Side-chain changes in a minibinder designed against the response regulator ArlR

Target, from bacterial ArlR: MKKILLIEDERNLHKVLNDYLQGEEIEIISAFDGEEGIKKAKELKPDVVILDLVLPKIQGMDVLRELKKDEVTKHIPIIIFTNLHDFNAIQESVECGVNCYLLKSDYKIEDLLKRVKQVIK

Starting binder, 94 residues: DLLKELKKKFNVKARRLELFIGGKEYILYALKVNIGKKKFTLYLLIDDEGKLVKISIKYGNYYVEIIEDEDKKLTVEEIVELADKYVEKFEKQQ

The two are predicted to dock like this:
Amino acid sequence: MKKILLIEDERNLHKVLNDYLQGEEIEIISAFDGEEGIKKAKELKPDVVILDLVLPKIQGMDVLRELKKDEVTKHIPIIIFTNLHDFNAIQESVECGVNCYLLKSDYKIEDLLKRVKQVIK
Amino acid sequence: DLLKELKKKFNVKARRLELFIGGKEYILYALKVNIGKKKFTLYLLIDDEGKLVKISIKYGNYYVEIIEDEDKKLTVEEIVELADKYVEKFEKQQ
């Protein structure tokens, strides 16, 4: 059973992803803010993290930095799925070793899941 | 190709990110290089046809963006010269 940690404050996205993955050997672990996301990444050690950079409480870039610096989580593949179109965020993402950066405005859930499945094979 | 030459010249690995923006697929590479005693980050943006479309050279908080076009290809030597030129400029500002 592969585990996806979704760090995203929009609850509807979590529901949509769960619906798309029904009947597959893939589990969604939900985190609705950055603090919860960091805690669950360390505790549950998912096979991939989907991270929105726009989050309440702890900003998504700070989540990214924390996950990539911690020995427990630094090797977990990260896919950014966000509306943030910011060249500095993209540059820092590649420097941190992020696998993919997708703009929500340009890509559908199916496109996201295709990349997730490529990463967790 | 230029990425391979840069990796060989500086004896470094490149970090790779798949970038999906504007309905297009890119690959962004980042290389941390030393030119003299100064540390730079080079960013190479590759389109879905395998063409290098942009190079960025970052030094500290400063960077220069060079847009590659189909008729003009940059060499490793030209990138080093640009980095050297901008080191002098940036150090005078500090």

The site on ArlR comprises a helical face (F87, I90, Q91, S93, V94, E95), a loop (G97 to N99), a strand (C100 to L103), and D106, Y107 and R115 beyond it. The binder's first strand pairs with the target strand through the backbone of E18 and F20, while other binder strands face the helix. Residues cited with numbers of 85 and above belong to the target, and the rest to the binder.

All structures and binding outcomes here are computed from models of the interface, not measured. Each mutant is built on the current lead, initially the starting binder, and is carried forward only if it is predicted to improve on it.

With R15K/R16K/L17F in place, the binder is predicted to fall far short of the current lead. In the lead, first-strand R15 hydrogen-bonds to the backbone of target E95, R16 is peripheral, and L17 rests against target S93, V94, V98 and Y101. The mutant yields no reliable complex. A rigid ring may fit poorly at position 17, although the changes cannot be separated.

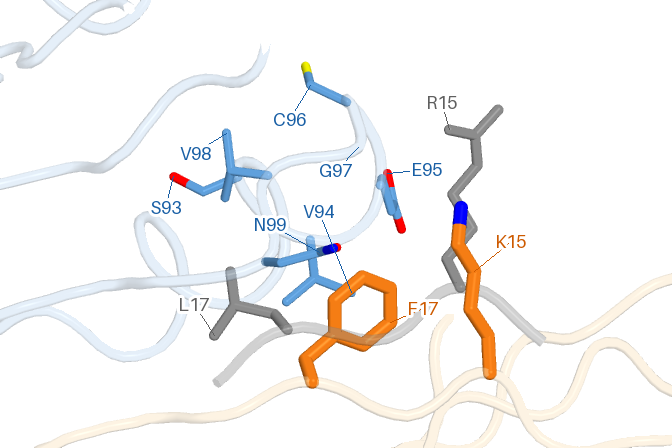
L17F and R15K near target S93 to N99, with old side chains gray, new ones orange and target residues blue. Throughout, dashed lines are the polar contacts of just the one model drawn; the text goes by what most predictions agree on, which may be fewer bonds.

The G23N/E25Q/Y43S mutant appears, in the model, to bind about as strongly as the current lead. Loop position 23 stays peripheral, and Q25 gives up the salt bridge to target R115. On the third strand, serine replaces tyrosine's packing against target Q91, V94 and E95 with a hydrogen bond to Q91. New contacts elsewhere, including binder L28 on target F87, may offset the losses.

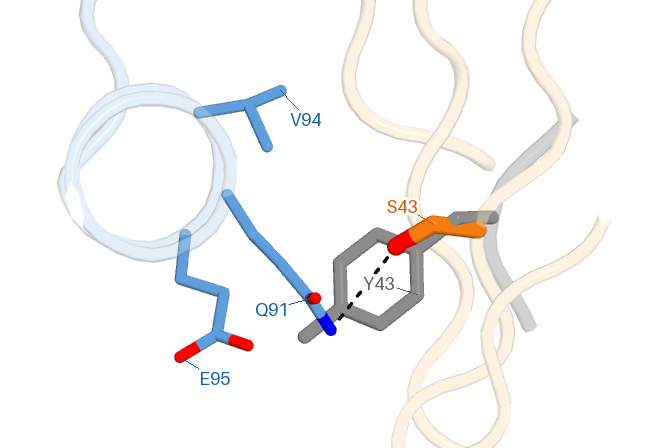
Y43S with target Q91, V94 and E95.

For R15E/R16G/A30E, predicted affinity drops sharply, and the model finds no dependable binding mode. Binder R15 and second-strand A30 both lie against target V94, next to the acidic E95. Carboxylates here plausibly bring charge repulsion, and glycine may also loosen the first strand.

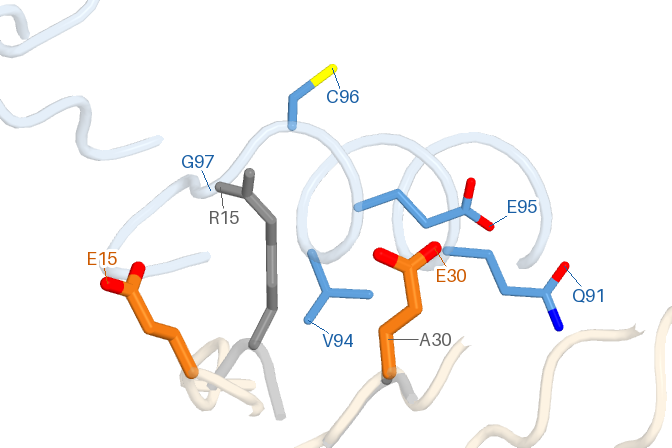
R15E and A30E, laid onto the earlier design's pose, near target Q91 and V94 to G97.

The next mutant is F20N/Y63L. Predicted binding is diminished. Binder F20 lies against target C100, L102, Y107 and R115, whereas asparagine reaches only D106 and Y107 and loses the backbone bonds to Y101 and L103. On the fifth strand, L63 gives up tyrosine's contact with target F87. Reduced nonpolar packing at both positions is a likely cause.

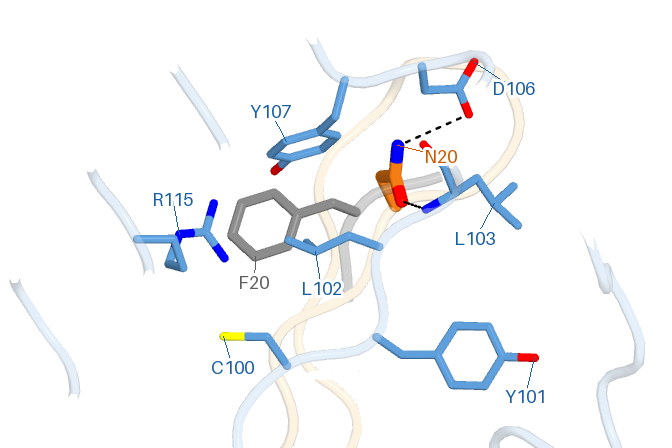
F20N with target C100 to L103, D106, Y107 and R115.

Given L17E/K24R, the binder is expected to bind much worse, and no convincing complex forms in the model. Glutamate would put a charge against target V94, V98 and Y101, a largely nonpolar patch. Second-strand K24 bonds to target Y107 through its backbone, which arginine could also supply, so L17E is the stronger suspect.

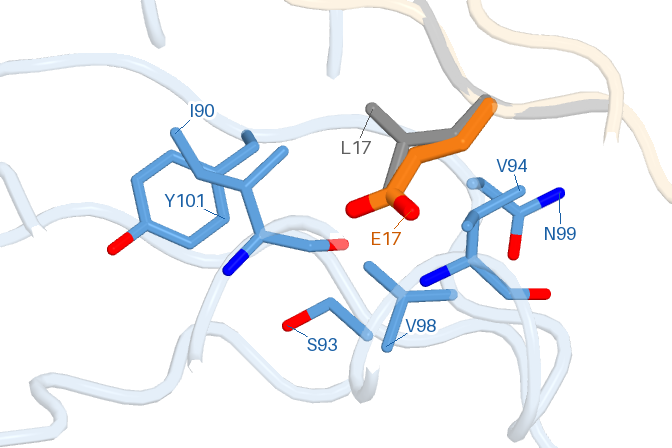
L17E, laid onto the earlier design's pose, near target I90, S93, V94, V98, N99 and Y101.

Relative to the current lead, L17I/Y43H/Y63I weakens the predicted association. I17 keeps leucine's partners and adds target N99 and C100. H43 retains the hydrogen bond to target E95 but no longer packs on V94, and I63 loses F87. The reduced coverage of the helix may outweigh the added contacts at position 17.

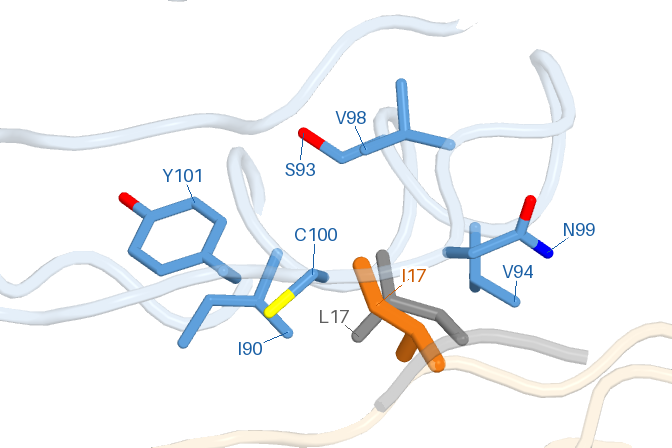
L17I with target I90, S93, V94 and V98 to Y101.

With E18K/Y43D, the binder is predicted to perform far below the current lead, with no reliable pose. Binder E18 pairs with the target strand and touches C100. Lysine there may be repelled by target R115, while aspartate at position 43 would face target E95. Either clash of like charges could contribute.

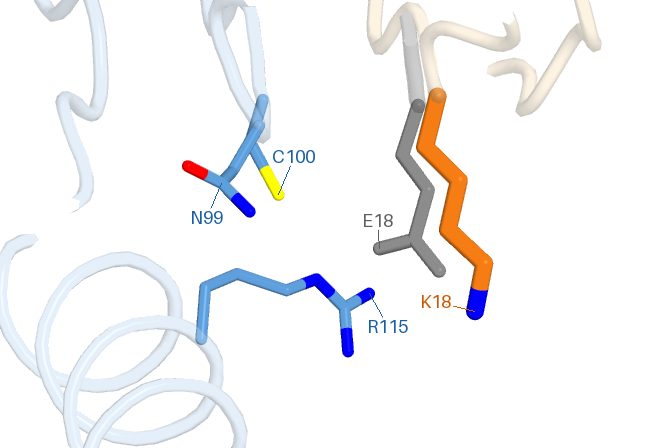
E18K with target N99, C100 and R115.

The R15K/L17M/K58R mutant seems, by computation, to bind more strongly and becomes the current lead. K15 keeps the hydrogen bond to the backbone of target E95. M17 retains leucine's contacts and adds target C100, perhaps because its flexible, unbranched chain adapts to the patch. On the fourth strand, K58 only grazes target E95, whereas R58 hydrogen-bonds to N88 and Q91. The gain belongs to the set as a whole.

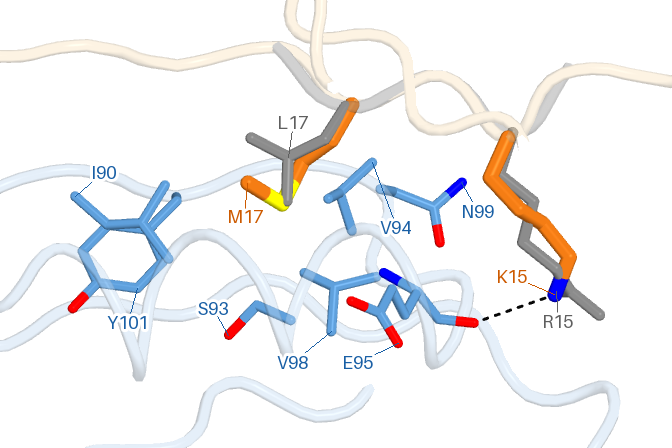
L17M and R15K with target I90, S93 to E95, V98, N99 and Y101.

For K15R/A30K/E65V, computed affinity falls far below that of the current lead. R15 keeps the backbone bond, K30 extends from target V94 to E95, and fifth-strand V65 loses only a marginal contact with F87. These contacts do not explain so large a drop, though lysine may crowd a space suited to alanine.

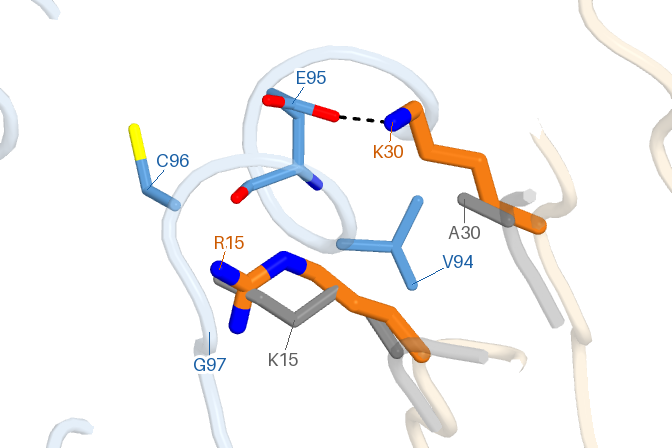
K15R and A30K with target V94 to G97.

Next comes M17Y/F20Y/Y63L. Predicted binding is greatly diminished, and the model cannot place the binder with confidence. As in the L17F mutant, a ring occupies the position facing target V94 and V98. Y20 also adds a hydroxyl to the ring that lies on target C100 and L102, and L63 removes the aromatic partner of F87. The individual effects are unresolved.

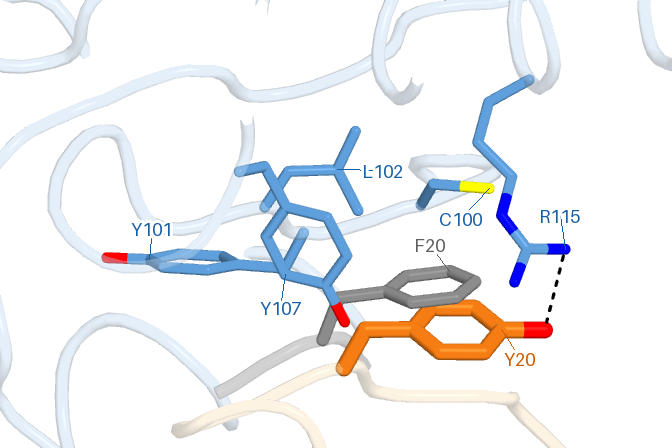
F20Y with target C100 to L102, Y107 and R115.

If the binder carries L19I/A30F/Y63M, it is expected to bind much worse, with no well-defined complex. In the lead, first-strand L19 sits on target I90 and Y101, A30 on V94, and Y63 on F87. All the replacements are nonpolar, which points to shape as the difficulty, possibly the bulk of F30 or the altered branching of I19.

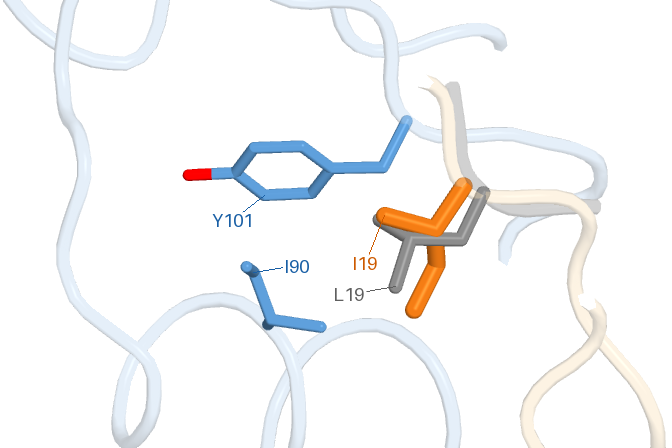
L19I with target I90 and Y101.

Against the current lead, F20R/A30L greatly weakens the modelled association. R20 hydrogen-bonds to the backbone of target D106 but loses the packing on C100, L102 and R115 and the backbone bond to L103. L30 reaches target E95 as well as V94, while binder K15 loses V94 and Y43 its bond to E95. The larger residue at position 30 may be displacing its neighbors.

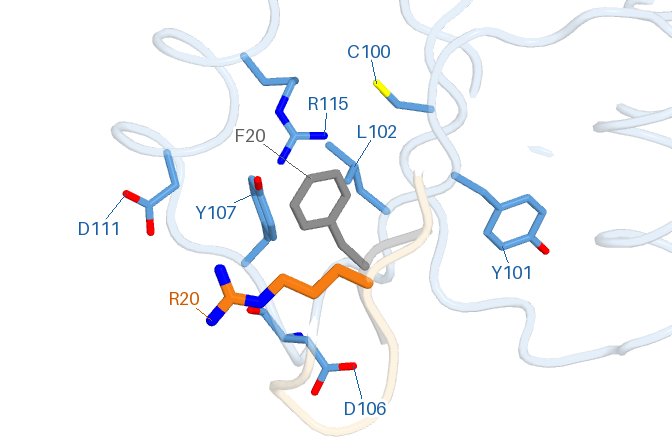
F20R with target C100 to L102, D106, Y107, D111 and R115.

With K15R/R16L/I21A in place, the binder is predicted to underperform the current lead by a wide margin. R15 gains packing on target E95 to G97, L16 stays peripheral, and first-strand A21 still touches L103. Alanine presumably covers L103 less well than isoleucine, but the contacts do not account for the size of the loss.

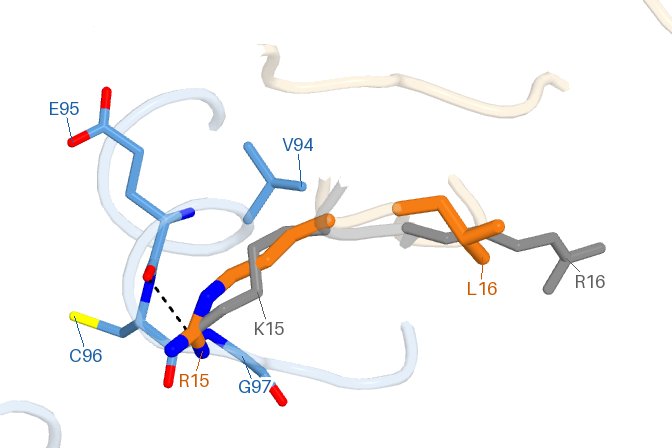
K15R and R16L with target V94 to G97.

The F20I/E25Q/S56H mutant appears to bind less strongly in the model. I20 preserves the strand pairing but no longer reaches target C100 or R115, and binder K24 loses its bond to Y107. Q25 gains a hydrogen bond to target R115, and fourth-strand H56 engages F87 and Q91. These additions apparently do not make up for the missing ring.

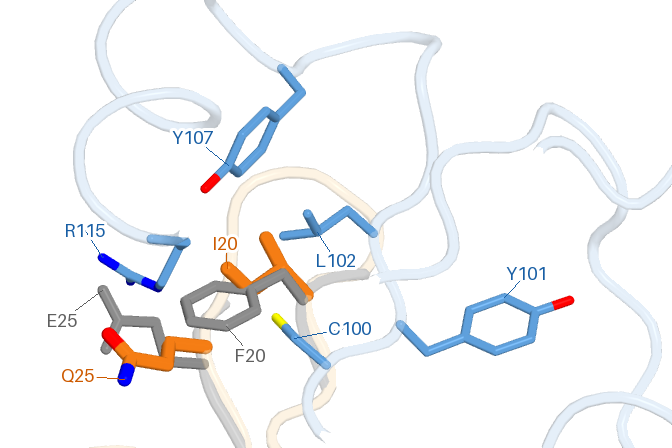
F20I and E25Q with target C100 to L102, Y107 and R115.

For Y43F/Y63Q, predicted affinity increases, and this mutant becomes the current lead. F43 keeps the packing on target Q91, V94 and E95 but lacks the hydroxyl that bonds to E95. Q63 trades contact with target F87 for a hydrogen bond to Q91, and binder R58 moves from N88 and Q91 to a salt bridge with E95. This exchange of polar partners may underlie the gain, and it suggests that a ring at position 63 is dispensable.

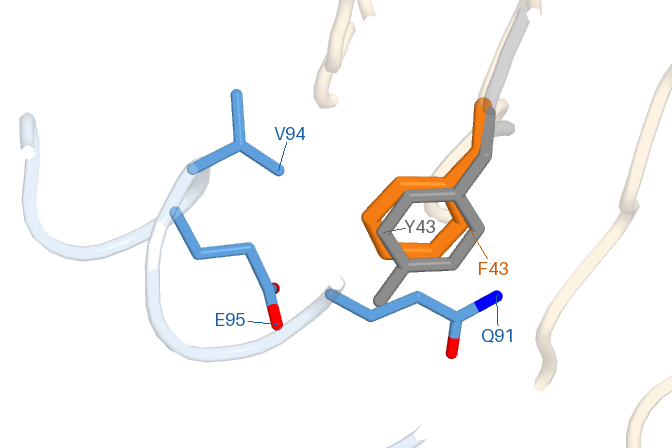
Y43F with target Q91, V94 and E95.

Here F20W/K24P is examined. Predicted binding is essentially unaffected, so the current lead stands. W20 keeps all of phenylalanine's contacts and adds target D111. Proline, which has no backbone NH, loses the bond to target Y107, and binder G22 loses its bond to D106. The larger ring appears to be tolerated and may compensate for these losses.

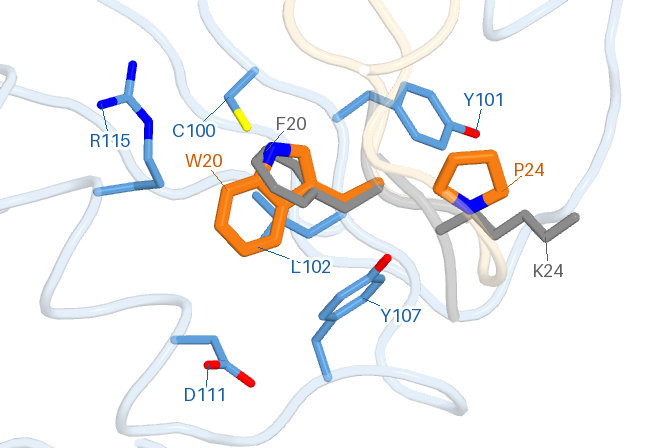
F20W and K24P with target C100 to L102, Y107, D111 and R115.

Given F20V/F43R, the binder is expected to bind much worse. V20 loses target C100 and R115 along with the backbone bond to L103. R43 forms a salt bridge with target E95 and a hydrogen bond to Q91 but leaves V94. The new polar contacts seem a poor exchange for the packing of the aromatic rings.

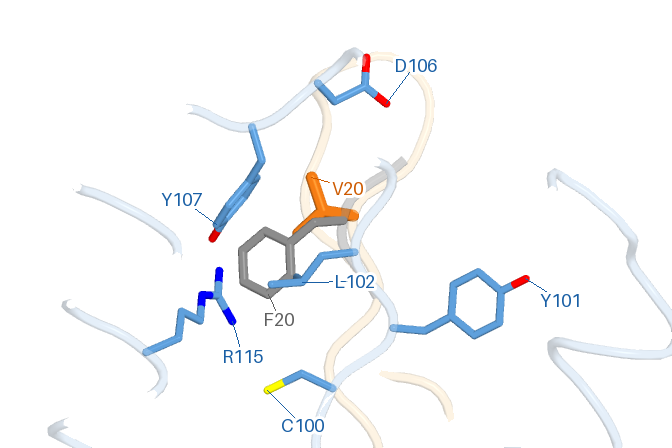
F20V with target C100 to L102, D106, Y107 and R115.

The best design overall carries R15K/L17M/Y43F/K58R/Y63Q. It is predicted to bind far better than the starting binder, with a confidently modelled interface.

Final binder: DLLKELKKKFNVKAKRMELFIGGKEYILYALKVNIGKKKFTLFLLIDDEGKLVKISIRYGNYQVEIIEDEDKKLTVEEIVELADKYVEKFEKQQ

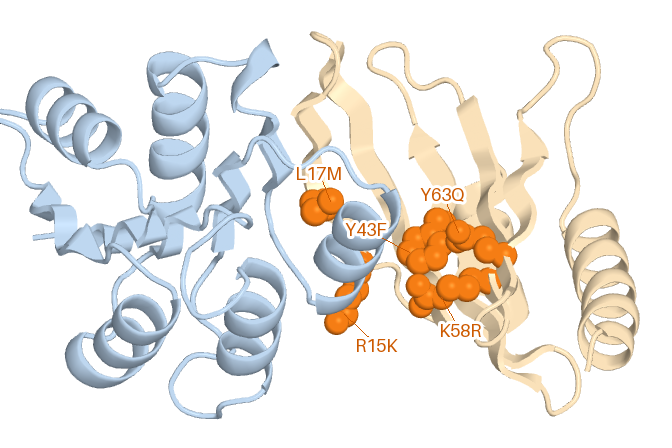
The whole final complex, with the target pale blue, the binder pale orange and side chains that differ from the start as orange spheres.

Because every mutant combines changes, preferences at single positions are inferences. The predictions favor a first strand paired with target N99 to L103 through binder positions 18 and 20, with a large aromatic at 20, phenylalanine or tryptophan, covering C100, L102 and Y107. They favor flexible, nonpolar methionine at 17, between the target's helix and strand, and retaining L19 against I90 and Y101, I21 against L103, and E18, which forms a salt bridge with R115 in the final model. Along the target helix, they favor small A30 against V94, F43 across Q91, V94 and E95, basic K15 and R58 near E95, and polar Q63 toward Q91.

The predictions disfavor rings or an acid at 17, smaller or charged residues at 20, lysine at 18, anything larger than alanine at 30, and charged residues at 43. Tyrosine at 20 and nonpolar aliphatic residues at 63 also appear only in mutants with weaker predicted binding.